Designing a minibinder for a DUF2835 domain-containing protein

The target is a DUF2835 domain-containing protein from Gammaproteobacteria.

Target sequence: MNTAIVNLYIPKDEYLKVYAGAAKSVHAISTDGRSIRFPAEILRKYVTHQGIDGRFAIYFDTNNRFQKIERI

Starting binder sequence: SEIYAVSDKLREPEKLSEEEIKELFKKLYKLVKKILSEKEINKIFKDFRKILKNYGVEVTDDDSEEEVLKKGKEYLPMFVLLVEKKVENQ

Predicted starting complex, target first:
Amino acid sequence: MNTAIVNLYIPKDEYLKVYAGAAKSVHAISTDGRSIRFPAEILRKYVTHQGIDGRFAIYFDTNNRFQKIERI
Amino acid sequence: SEIYAVSDKLREPEKLSEEEIKELFKKLYKLVKKILSEKEINKIFKDFRKILKNYGVEVTDDDSEEEVLKKGKEYLPMFVLLVEKKVENQ
């Protein structure tokens, strides 16, 4: 299992645009410098009136398929 | 604020029954009408319908606002963001 740590700050306007967009995904750079992409939906339970603002551990399998996300 | 108190509950739709969603929406609508015009409220629902259609939720012009919210239960966090955005721009 592969882990990426991301610090995400996505204002509500930007997060709404992702849901309206074709890709429906978030592109982020992990703290170790890797470019990662994951479905915006996995952040849904962390959204507040400010949008997304937090530090997350994202877990991928050996084929780079999303497994789970945790707020840390 | 009272609006944030209601919208925070709607942000966790998995904890809510359809009846609870209906009651919270009625409360939210009453509060929002004091601040937003009908045109602005209609825009919120227009934008929400776009999100739902983008995710394959079948909504039509014949669906009432209540029906749209019930069909889009999983996406209520996005609905409340749309409401909050409009309210904050006043």

Every structure and binding outcome here is a computed prediction rather than a measurement.

1. Is L81F a help, a hindrance, or neither for predicted binding? A large hindrance. In the starting design, binder L81 on helix 5 nestles against target K12, L16 and V47. With phenylalanine there, the binder can no longer be placed reliably on the target. The likely reading is that this spot accepts a branched aliphatic side chain but lacks room for a rigid ring. The starting design remains the parent sequence, the best so far, on which the next step builds.

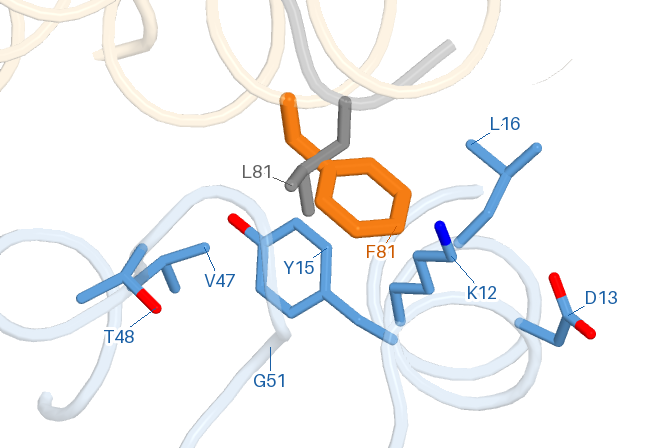
L81F is shown near target K12, L16 and V47, with the old side chain gray, the new one orange and target residues blue. The close-ups each come from a single predicted structure, whose polar contacts are dashed; only those that persist from model to model count as bonds in the text.

2. Which bin does Y55M/E84L belong in: stronger binder, weaker binder, or no change? Weaker binder, by prediction, so the pair is dropped. On binder helix 3, methionine keeps the tyrosine's contacts with target Y19 and K24 but loses E41. On helix 5, leucine still touches target H49 but cannot form the glutamate's salt bridge to K12. New hydrogen bonds, from binder D8 to target H49 and binder R11 to the target V47 backbone, apparently do not compensate.

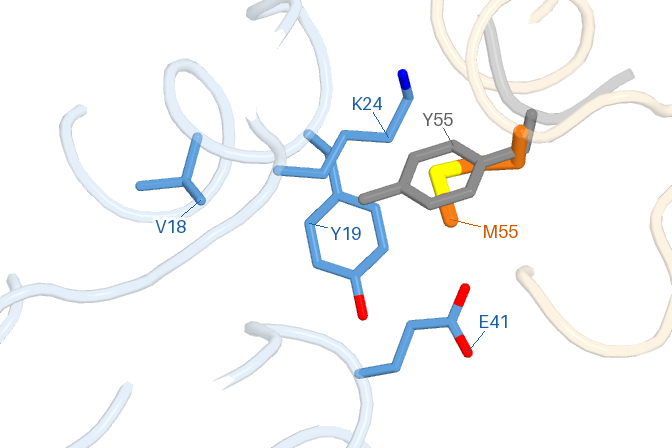
Y55M is shown with target V18, Y19, K24 and E41.

3. True or false: the L82N variant is predicted to bind less tightly than the parent sequence? True, and the leucine stays. Binder L82 on helix 5 rests against target L16, whereas asparagine only grazes it. A polar amide is probably a poor partner for that greasy side chain.

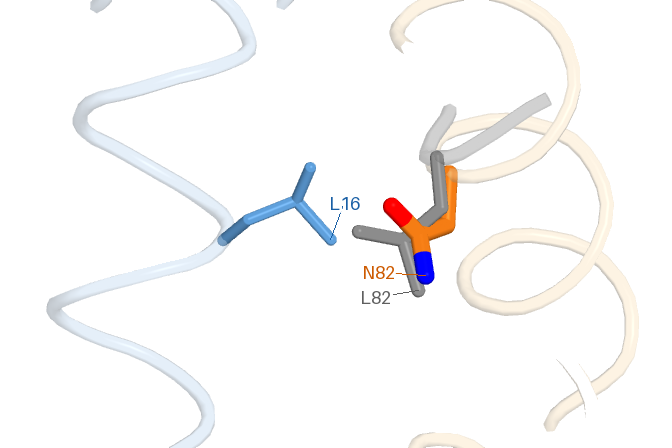
L82N is shown beside target L16.

4. What is your verdict on I51L/L81Y: a help, a hindrance, or neither? A large hindrance to predicted binding, so neither mutation is kept. Binder I51 on helix 3 ordinarily touches target Y19, and binder L81 meets target K12, L16 and V47. The variant has no dependable bound arrangement. Given step 1, an aromatic ring at position 81 is the main suspect, although I51L may contribute.

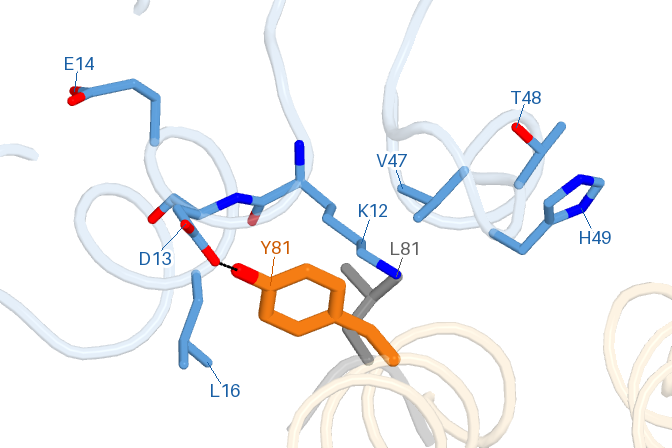
L81Y is shown among target residues including K12, L16, V47 and H49.

5. How would you sort N54R/E88Y: stronger binder, weaker binder, or no change? A much weaker predicted binder, and it is set aside. In the parent sequence, binder N54 on helix 3 hydrogen-bonds to the target backbone at Y19, A20 and G21, while binder E88 on helix 5 forms a salt bridge with target K12. The variant's placement is too uncertain to interpret. Arginine may be too long to replace the compact amide, and tyrosine lacks the negative charge, so either could be responsible.

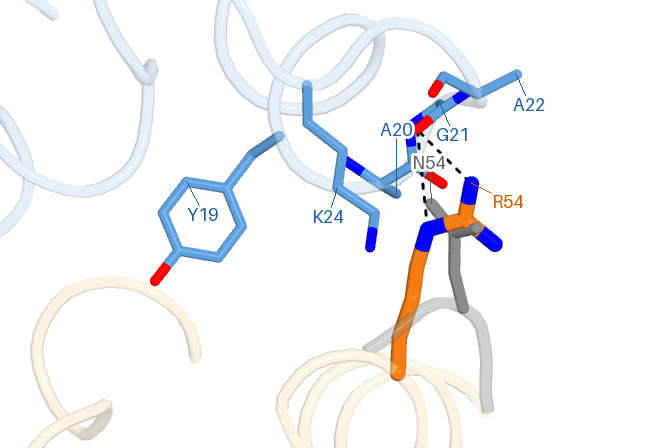
N54R is shown with target Y19, A20, G21, A22 and K24.

6. True or false: the R11F variant is predicted to bind less tightly than the parent sequence? False; it is predicted to bind more tightly. On binder helix 1, arginine lies against target V47 and T48, and phenylalanine covers both plus H49. Binder D8 and E84 also gain hydrogen bonds to target H49, and binder N54 settles against target K24. A flat, nonpolar ring seems to suit this target loop better than a flexible, charged chain. R11F joins the parent sequence.

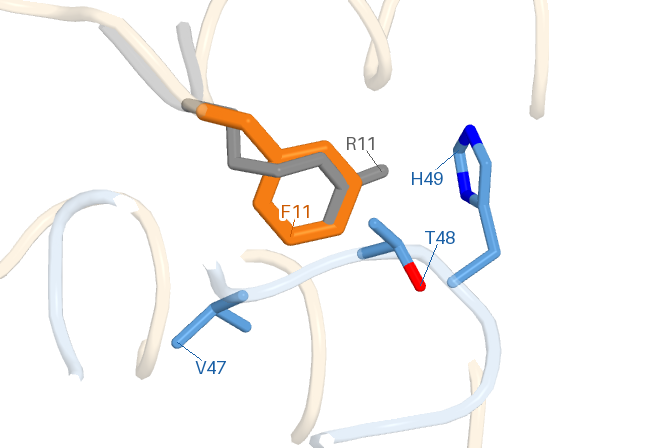
R11F is shown with target V47, T48 and H49.

7. Does F11H/E88K help, hinder, or do neither? It greatly hinders predicted binding and is discarded. Binder F11 covers target V47, T48 and H49, and binder E88 pairs with target K12, but the variant yields no trustworthy complex. Histidine is smaller and more polar than phenylalanine, and lysine puts a positive charge where it could repel target K12. Their separate costs are unknown.

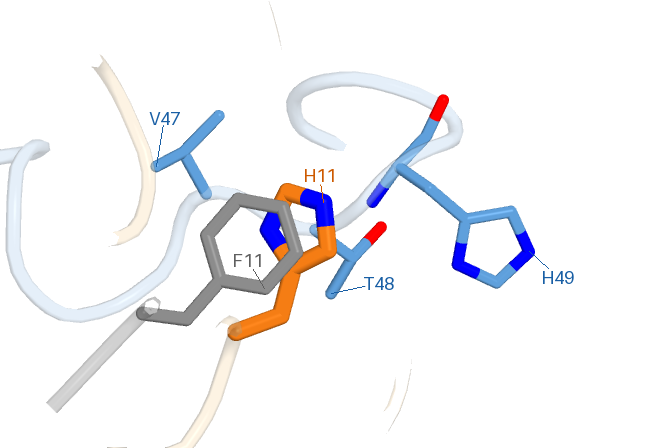
F11H is shown with target V47, T48 and H49.

8. Where does K27E go: stronger binder, weaker binder, or no change? Essentially no change in predicted binding. Position 27 sits on binder helix 2, where neither lysine nor glutamate makes lasting contact with the target, which probably explains why reversing the charge matters so little. The parent sequence keeps K27.

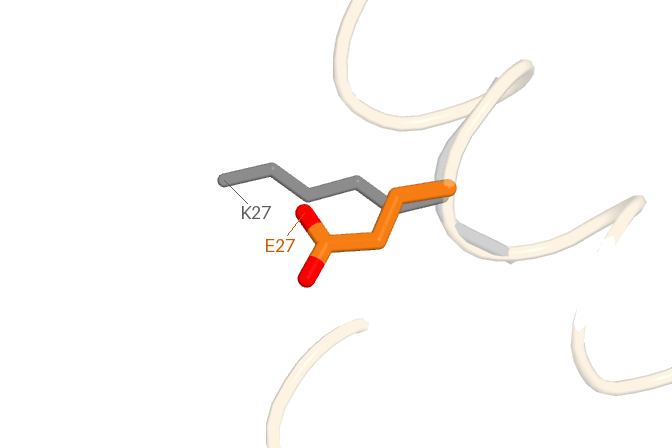
K27E is shown with no target residue close enough to draw.

9. True or false: E84L/K85R is expected to bind less tightly than the parent sequence? False; predicted binding is roughly equal. On binder helix 5, leucine touches target K12 and H49 but gives up the glutamate's salt bridge and hydrogen bond to them. Binder D8 also loses its hydrogen bond to target H49. Meanwhile, arginine keeps the lysine's contact with target D13, adds a salt bridge there and reaches target L16. Gains and losses may cancel, and the pair is not carried forward.

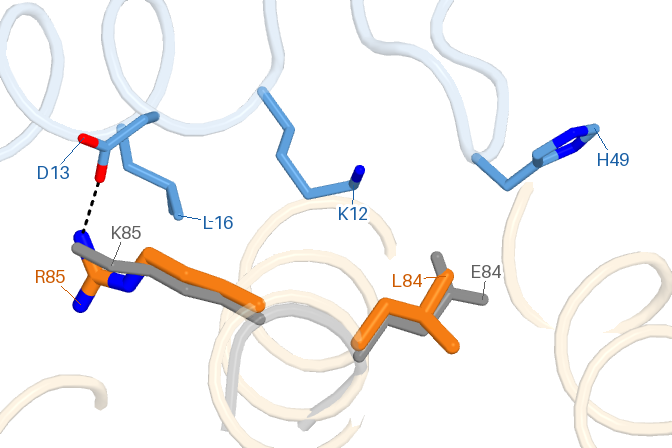
E84L/K85R is shown with target K12, D13, L16 and H49.

10. Would you call E14D/E84N a help, a hindrance, or neither? A help to predicted binding. Position 14 lies in a binder loop, with no consistent target contact before or after this step. At position 84, asparagine keeps the hydrogen bond to target H49 and trades the salt bridge with target K12 for simple packing. Binder L81 now touches target H49 too. The shorter amide may allow a closer fit, though neither mutation is tested alone. Both join R11F in the parent sequence.

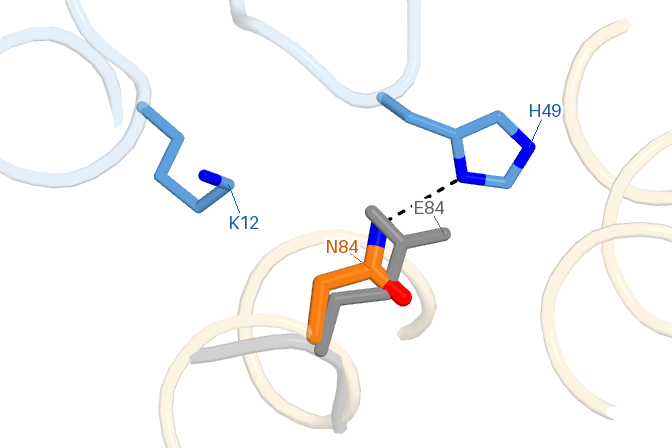
E84N is shown with target K12 and H49.

11. Which bin suits F11Y/E88N: stronger binder, weaker binder, or no change? A far weaker binder in the prediction, so both are rejected. Tyrosine preserves the ring's contacts with target V47, T48 and H49 and adds hydrogen bonds to H49. However, binder N88 hardly reaches target K12, so the salt bridge disappears, and binder N84 stops packing against that lysine. Losing hold of target K12 is a plausible cause, but a cost from the new hydroxyl cannot be excluded.

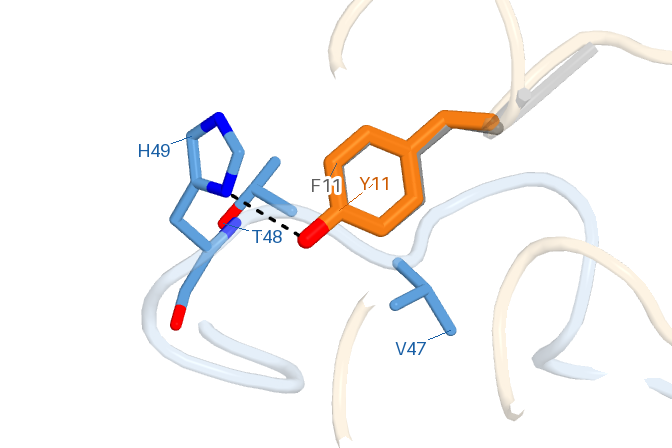
F11Y is shown with target V47, T48 and H49.

12. True or false: the L82F variant is predicted to bind less tightly than the parent sequence? True, by a wide margin, and it is not kept. Phenylalanine touches target L16 just as leucine does, but contacts shift elsewhere. Binder N54 loses hydrogen bonds to the target backbone at Y19 and G21, and binder Y75 loses its bond to target E41. Other contacts appear, including a hydrogen bond from binder Y55 to the target Y19 backbone. The bulkier ring may nudge the binder out of register.

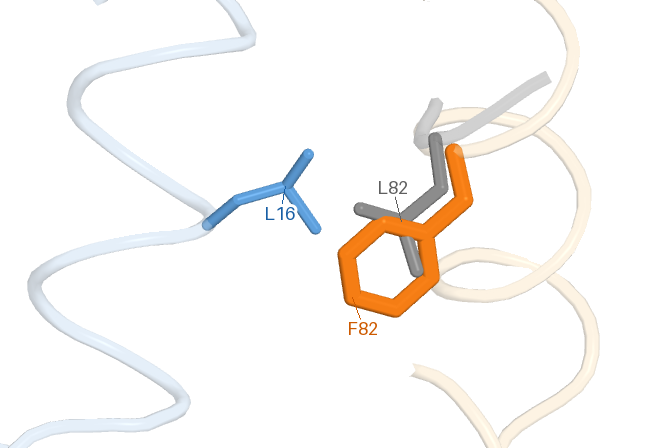
L82F is shown beside target L16.

13. What do you make of Y55G: a help, a hindrance, or neither? A severe hindrance to predicted binding, so the tyrosine stays. Binder Y55 spans target Y19, K24 and E41, while glycine makes only glancing contact with K24. The hydrogen bonds from binder N54 and Y75 lost in step 12 vanish here too. The ring probably supports its neighbours as well as filling space, and glycine may also loosen helix 3.

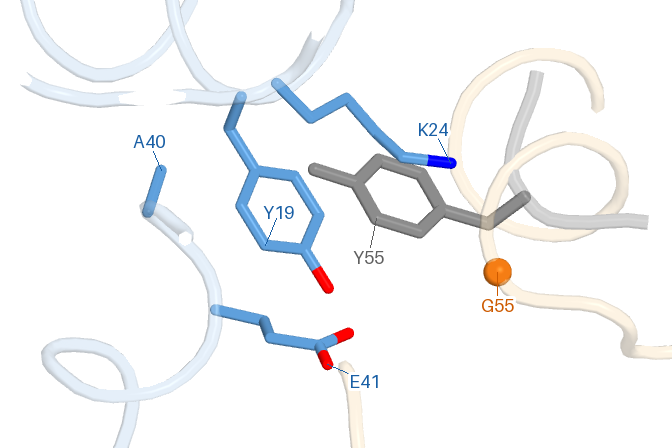
Y55G is shown with target Y19, K24, A40 and E41.

14. How should P13F be sorted: stronger binder, weaker binder, or no change? Stronger binder, as modelled. Proline in this binder loop has no persistent target contact, whereas phenylalanine lies against target R44 and K45. Their long side chains offer hydrocarbon surface and positive charge, both plausible partners for an aromatic face. Binder D8 and Y75 also gain packing against target H49 and R44 respectively, and binder K85 forms a salt bridge with target D13. P13F enters the parent sequence.

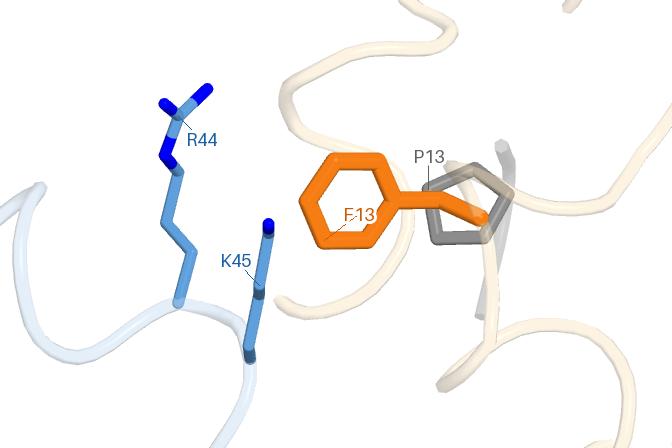
P13F is shown with target R44 and K45.

15. True or false: I51S/K85R is expected to bind less tightly than the parent sequence? True; predicted binding is much weaker, and the pair is dropped. Serine gives up the isoleucine's contact with target Y19 and only brushes A20. Arginine touches target L16 but loses the lysine's salt bridge to D13. Despite some new contacts elsewhere, target Y19 also loses its packing with binder Y75 and its backbone hydrogen bond from binder N54. Since K85R is tolerated in step 9, suspicion leans toward I51S, although the surrounding sequence differs.

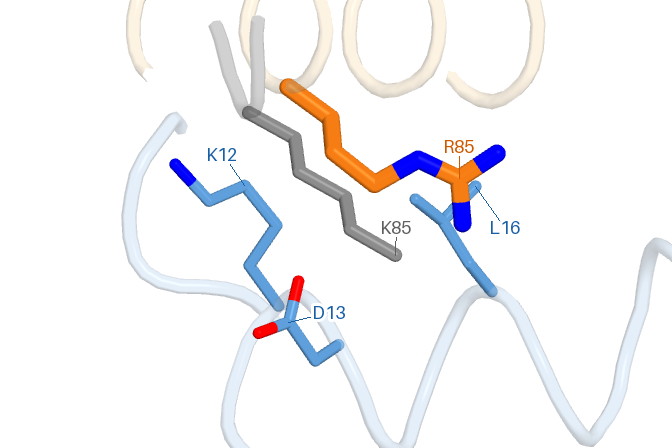
K85R is shown with target K12, D13 and L16.

16. Is L82F/N84H a help, a hindrance, or neither? A large hindrance to predicted binding, leaving the parent sequence unchanged. Phenylalanine retains the contact with target L16. Histidine still touches target H49 but lacks the asparagine's hydrogen bond to it, and binder D8 no longer packs there. These modest changes hardly explain so large a drop. L82F is already very costly alone in step 12, so the effect of N84H is unclear.

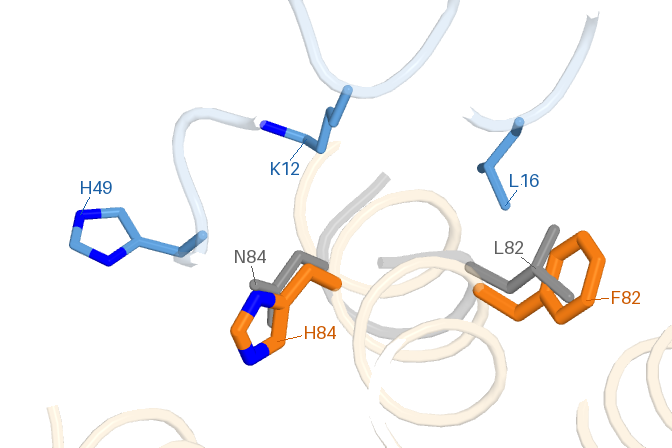
L82F/N84H is shown with target K12, L16 and H49.

The best design overall carries R11F/P13F/E14D/E84N. It is predicted to bind far better than the starting design, and its interface is modelled with confidence.

Final binder sequence: SEIYAVSDKLFEFDKLSEEEIKELFKKLYKLVKKILSEKEINKIFKDFRKILKNYGVEVTDDDSEEEVLKKGKEYLPMFVLLVNKKVENQ

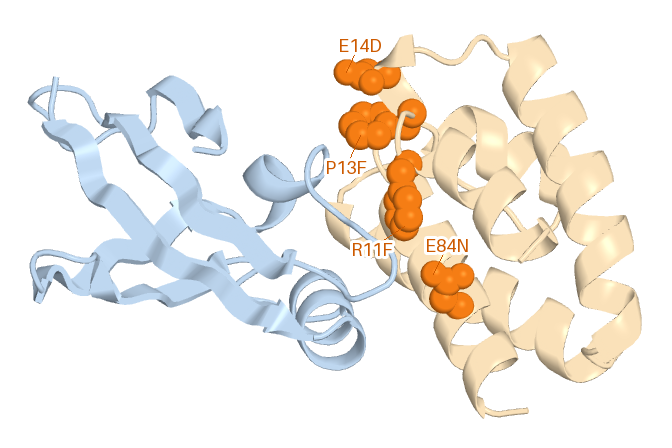
The whole final complex is shown with the target pale blue, the binder pale orange and the side chains of R11F/P13F/E14D/E84N as orange spheres.

The predictions favor a closely fitted hydrophobic centre. Binder M78, L81 and L82 gather around target L16, while binder I51, Y55, Y75 and M78 surround target Y19. Leucine is the preferred residue among those tried at positions 81 and 82, as is tyrosine at 55. Beside this centre, phenylalanine is favored at binder position 11, against target V47, T48 and H49, and at 13, against target R44 and K45. Each improves predicted binding as a single mutation.

The favored design also has well-placed polar groups: binder N54 for the target backbone at Y19 and G21, and binder D8 and N84 for target H49. Opposite charges pair binder K85 with target D13 and binder E88 with target K12. In the final model, binder E74 and D14 likewise pair with target R44 and K45. The evidence for these polar positions is less direct, since none is mutated alone.

The predictions argue against aromatic rings at binder positions 81 and 82, a small polar residue at 82, and removal of the side chain at 55. More tentatively, they discourage shrinking binder I51, lengthening N54 or giving up the negative charge at 88. This target appears to welcome added aromatic surface along its stretch from R44 to H49, while preferring aliphatic side chains around its L16.